# A minibinder against a molybdopterin synthase sulfur carrier subunit

The starting design was a 91-residue minibinder, modelled with its β-strands laid against the molybdopterin synthase sulfur carrier subunit of a Planctomycetaceae bacterium. Every structure and binding outcome described here was computed, and none was measured.

Target sequence: MPRVFIPAPARDLTGGLVELDVEAVSVRRLIESLETRFPGFRDRVLEEGDLKPGLRIAIDGHISAMGLLSRLEPESEVHFLTAVGGG

Starting binder sequence: NNPNSPNAALLIKDGEITIAASPDVKPEDASLSPGNRRRLLDVVRRYLGSEDLKRRLESAVGEIYRQKFPNAEVDVDVDGDEVIVWIKLPQ

Predicted structure:
Amino acid sequence: MPRVFIPAPARDLTGGLVELDVEAVSVRRLIESLETRFPGFRDRVLEEGDLKPGLRIAIDGHISAMGLLSRLEPESEVHFLTAVGGG
Amino acid sequence: NNPNSPNAALLIKDGEITIAASPDVKPEDASLSPGNRRRLLDVVRRYLGSEDLKRRLESAVGEIYRQKFPNAEVDVDVDGDEVIVWIKLPQ
């Protein structure tokens, strides 16, 4: 099951959880699964169907080239990165 | 780049196809002609909700991309009315 690390702008929605396991085969579906569990999550990370400006996605330590359509494996670790994020 | 990962993808939803590709893939190699776009949309329209959608879409996408890339790999994921096609074009 992929492990997602919750970006700071969305941690109020997850009650302060910084990571959790989510079944998803793509980043797009990961975000939809998180929206289902934590209403409002999509709006914290997406703008008009794309990642908000300044958000990037890393999968297993590599910046994803295909963004929301990136494929996830059962062992994938997913990070949302910000341009000025607290590392 | 992970050479074993898909390097192109199609999102097929609501009668539209969105194409994504890694920077190493030439845009023309991932693109769809108007005829091929219509073909894939027709497959999804006809078989959405059917057990056969994945197989038929993999076959149609494979016929399109294997014309130039005989070893192209194709995998399809279906979730309700949303279809994602992952494609690995050999580097």

The binder's third and fourth strands presented acidic side chains to target arginines. D75 formed a salt bridge with the target's loop residue R71, D77 and D79 paired with its helical R29, and E82 reached both R28 and R29. The binder's A9, L11 and A20 gathered around target L69, while P6 rested on target R71. Binder W86 lay against the target's V25, S26 and R71 and hydrogen-bonded to the backbone of its L69.

Each variant was made from, and compared with, the best design so far, called the parent.

## 1. D75W

D75W was predicted to be a much worse binder than the parent. The aspartate on strand 3 had packed against target R71 and formed a salt bridge with it, whereas the variant could not be placed reliably on the target. Tryptophan can stack on arginine, but here it apparently did not make up for the missing charge.

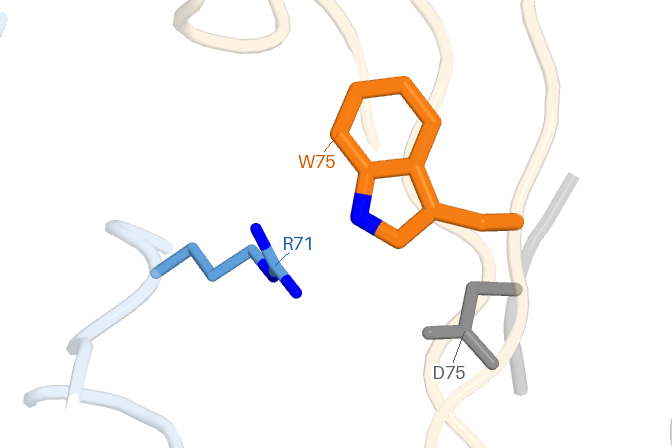
D75W beside target R71, with the old side chain in gray, the new one in orange and target residues in blue. Each close-up shows one of several predicted models, with close polar atoms joined by dashes; a bond that most other predictions lack is treated as absent in the text.

## 2. D75N

In simulations of the complex, the D75N variant was predicted to bind less favorably than the parent. Its placement, too, was uncertain. Asparagine keeps nearly the shape of aspartate without the charge, which suggests that the pairing with target R71 depended on charge itself.

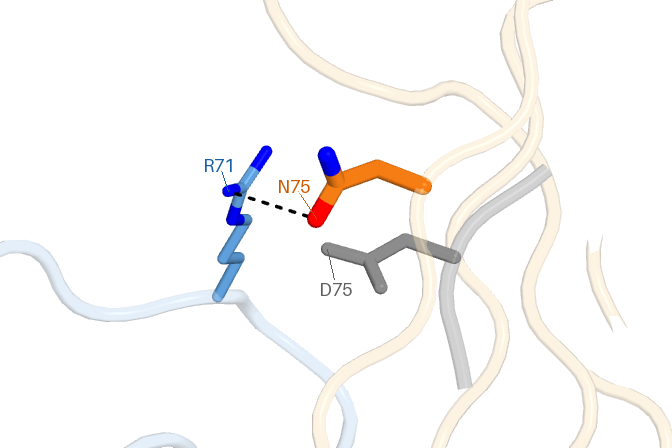
D75N and target R71.

## 3. D77Y

With D77Y in place, the modelled binder appeared to match the parent. Tyrosine kept this strand 3 position against target V25 but gave up the salt bridge to R29, and binder D75 no longer packed on target R71. Other acidic residues also served R29, perhaps making this bridge dispensable. The substitution was not retained.

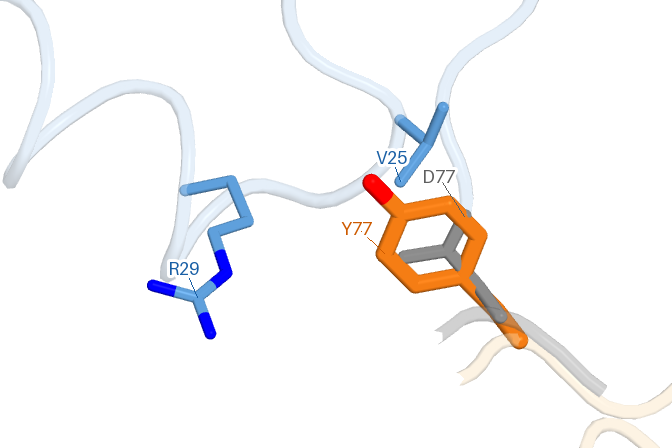
D77Y with target V25 and R29.

## 4. A9M

The predicted outcome for A9M, relative to the parent, was a large loss. Alanine on strand 1 had sat against target L69, and with methionine no dependable binding arrangement emerged. The longer side chain may have lacked room.

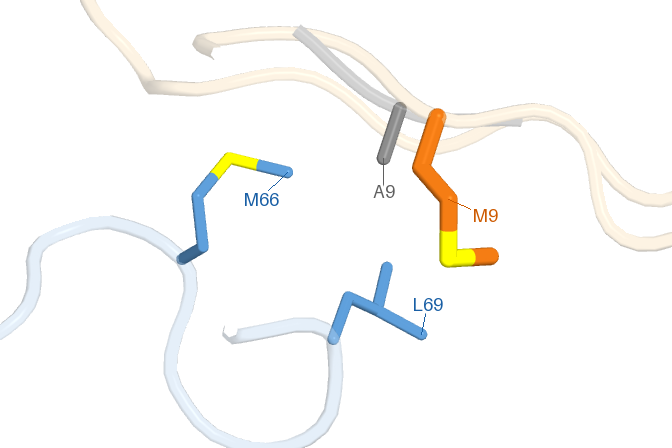
A9M near target M66 and L69.

## 5. A20I

In the presence of A20I, computed binding appeared diminished. This strand 2 alanine had also touched target L69, and the variant's position on the target was unresolved. Isoleucine suits leucine chemically, so its branched bulk was the likelier difficulty.

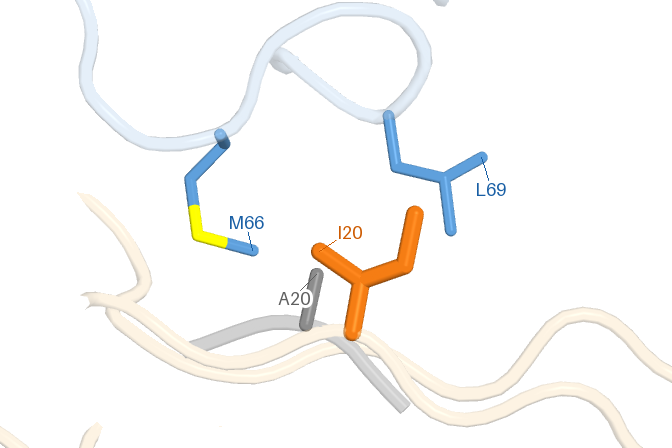
A20I near target M66 and L69.

## 6. D79E

D79E was probably a neutral change, according to the prediction. Glutamate preserved both the packing and the salt bridge that the strand 3 aspartate had made with target R29. A flexible arginine can plausibly accommodate either length of acid. The parent kept D79.

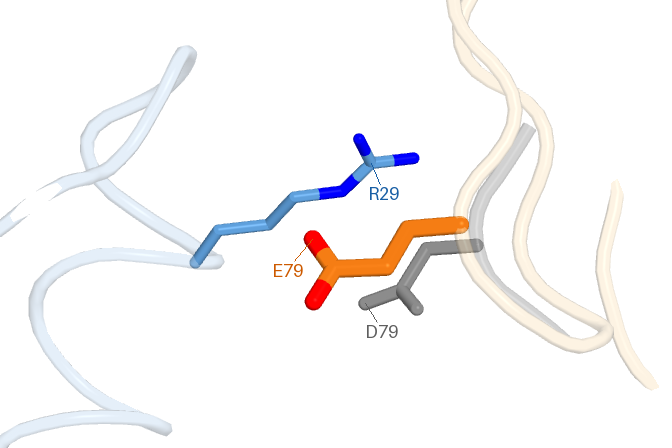
D79E and target R29.

## 7. A21G

The A21G variant was computed to bind about as favorably as the parent. Alanine on strand 2 only grazed the target's A65 and M66, as did glycine, so the methyl group seemed to contribute little. The substitution was not carried forward.

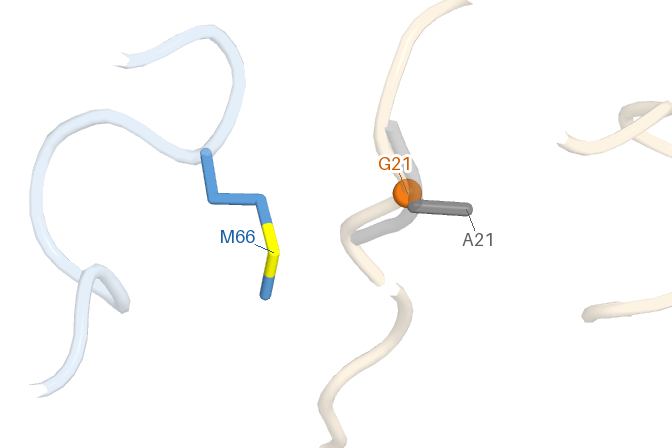
A21G beside target M66.

## 8. E82M

With E82M in place, the binder was predicted to underperform the parent by a wide margin. The strand 4 glutamate had packed on target R28, formed salt bridges with R28 and R29, and made a backbone hydrogen bond to R29. The methionine variant had no well-defined placement, probably because an uncharged side chain could not complement these neighboring positive charges.

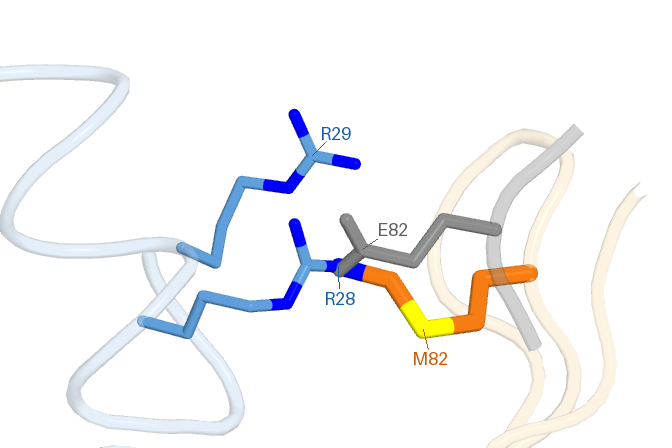
E82M with target R28 and R29.

## 9. D79Q/E82A

For D79Q/E82A, the computed outcome was a heavy loss against the parent. Both substitutions removed acids facing the target's R28–R29 patch, and the complex could not be modelled with confidence. Their effects could not be separated, although the result agreed with E82M in suggesting a need for negative charge there.

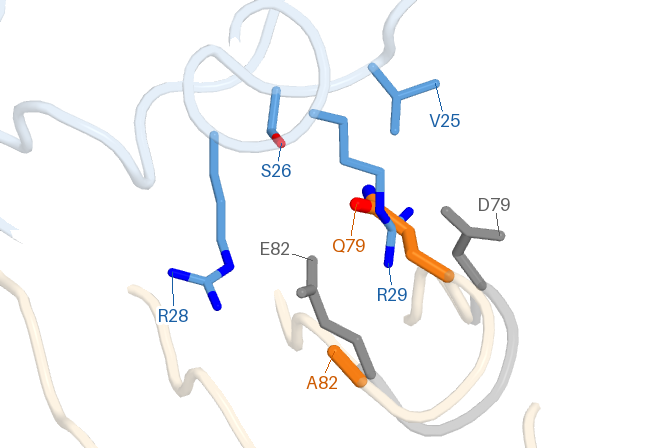
D79Q/E82A overlaid on the parent's pose, with target V25, S26, R28 and R29.

## 10. S22Q

In the presence of S22Q, predicted binding was enhanced. Serine, in the loop after strand 2, had scarcely reached the target's A65 and M66. Glutamine hydrogen-bonded to target S64 and the backbone of A65, and packed against M66. Its longer reach and polar amide seemed to suit this target loop, outweighing the lost packing of binder D75 on R71 and binder E82 on R28. This variant became the parent.

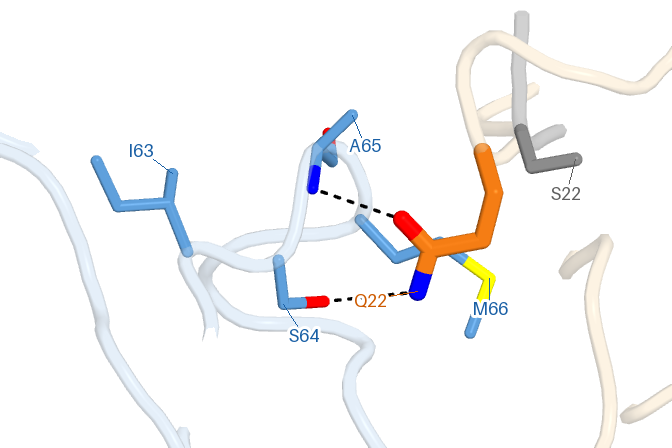
S22Q with target I63, S64, A65 and M66.

## 11. A9S

A9S was modelled as a worse binder than the new parent. Serine exchanged alanine's packing on target L69 for a hydrogen bond to that residue's backbone, while binder A20 gained contact with L69. The new bond may not have repaid the cost of taking a hydroxyl out of water and setting it beside leucine.

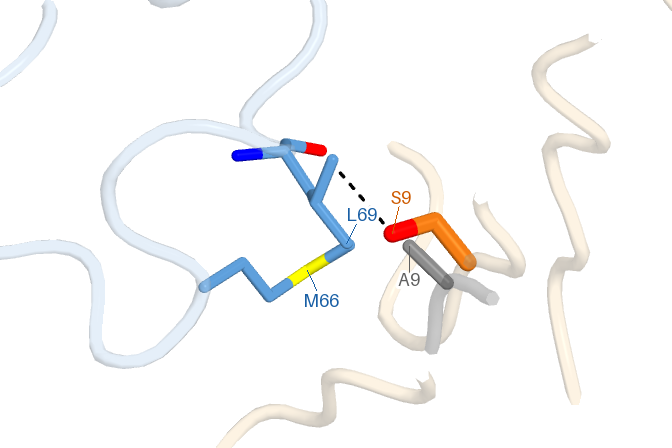
A9S near target M66 and L69.

## 12. D75E/E82D

In simulations, the D75E/E82D variant was predicted to bind more favorably than the parent. The longer E75 kept the salt bridge to target R71 and restored packing against it, and the shorter D82 did the same with target R28. Binder D79 also gained a salt bridge to R28. With charge conserved, better fit was the likely cause, though neither substitution could be credited alone. Both were carried forward.

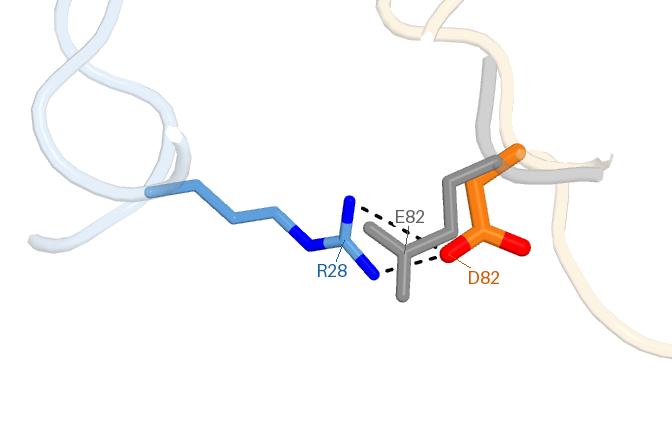
The E82D substitution beside target R28.

## 13. A9V

With A9V in place, the binder was expected to underperform the parent. Valine kept the contact with target L69 and added one with M66, and binder I84 came to rest on target R28. Binder K13 also drew away from the like-charged R28, but Q22 lost its packing on target M66. Even modest extra bulk may have shifted the interface unfavorably.

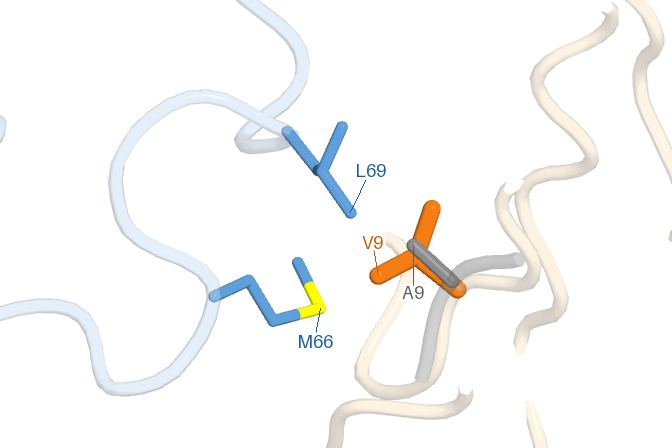
A9V with target M66 and L69.

## 14. E75S

The predicted result of E75S was a large loss relative to the parent. Serine offered target R71 a hydrogen bond in place of glutamate's salt bridge and packing. Further away, target R28 lost its bridge to binder D79 and its packing with D82. Like the tryptophan and asparagine variants, this one pointed to a need for an acid at position 75.

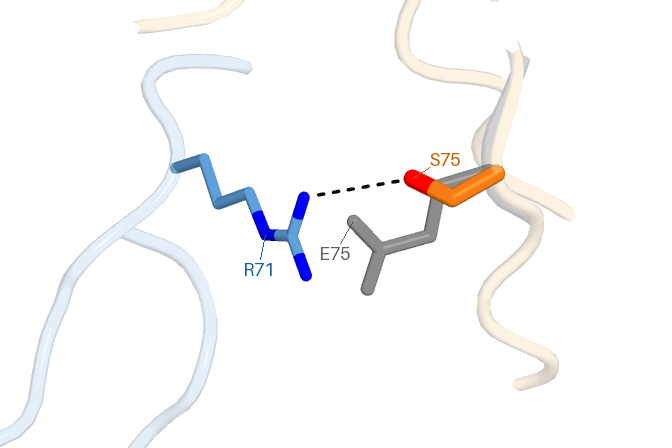
E75S and target R71.

## 15. A9I

In the presence of A9I, computed binding fell sharply. Alanine's contact with target L69 gave way to a complex with no reliable arrangement. Taken with methionine, valine and serine, isoleucine suggested that this position called for a side chain both very small and nonpolar.

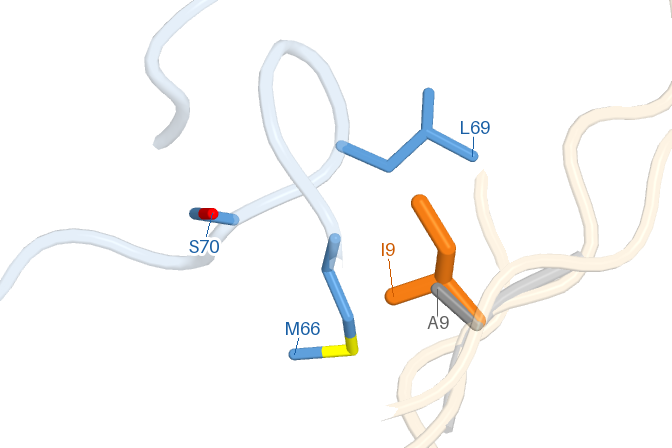
A9I overlaid on the parent's pose, with target M66, L69 and S70.

## 16. A21K

A21K was, by prediction, a better binder than the parent. Lysine only brushed the target's A65 and M66, just as alanine had, and a backbone hydrogen bond between binder N1 and target H62 disappeared. These contacts did not explain the gain. The variant became the parent.

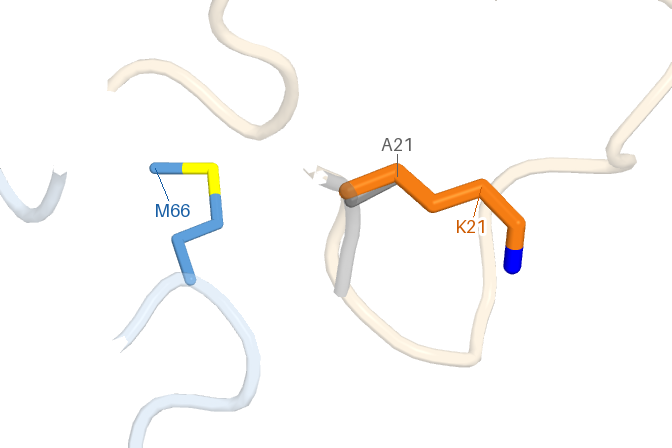
A21K beside target M66.

## 17. P6Q

The P6Q variant was predicted to bind less favorably than the parent. Proline had packed against target R71 from the binder's N-terminal loop, whereas glutamine made only glancing contact with R71 and M66. The ring probably supplied a compact packing surface and may also have stiffened the loop. P6 was kept.

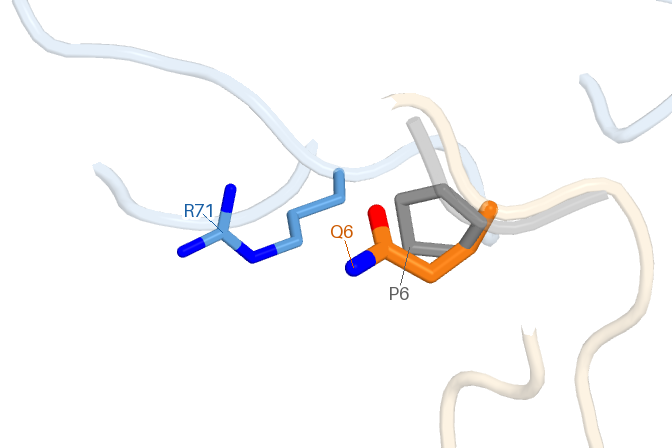
P6Q and target R71.

## The final design and the target's preferences

The best design carried A21K/S22Q/D75E/E82D. It was predicted to bind far better than the starting design, with a confidently modelled interface.

Final binder sequence: NNPNSPNAALLIKDGEITIAKQPDVKPEDASLSPGNRRRLLDVVRRYLGSEDLKRRLESAVGEIYRQKFPNAEVEVDVDGDDVIVWIKLPQ

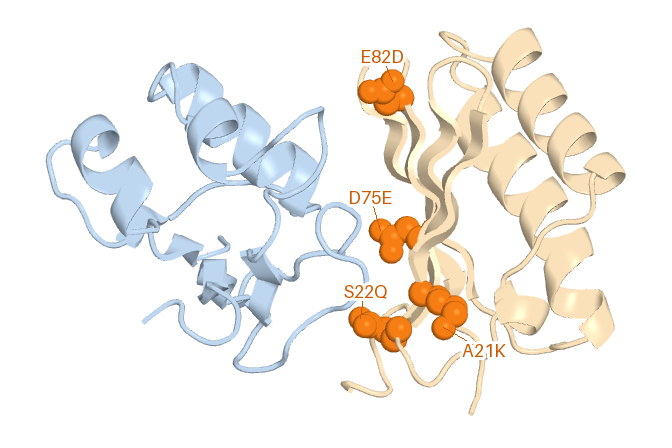
The whole final complex, with the target in pale blue, the binder in pale orange and the side chains that differ from the start as orange spheres.

The predictions favored acids at binder positions 75 and 82, facing target R71 and R28, with E75 and D82 the best pairing tried. Near target R29, position 79 accepted either acid and position 77 tolerated tyrosine. Around the target's L69 and M66, the predictions favored alanine at binder positions 9 and 20, while binder Q22 supplied hydrogen bonds to the S64–A65 loop. Proline was preferred to glutamine at position 6, and lysine was favored at 21 for reasons that remained unclear. Binder L11, I84 and W86 also lay in the final interface but were never varied.

The changes to avoid, on these predictions, were removing the charge at 75 or 82, adding bulk at 9 or 20, and placing a polar group at 9.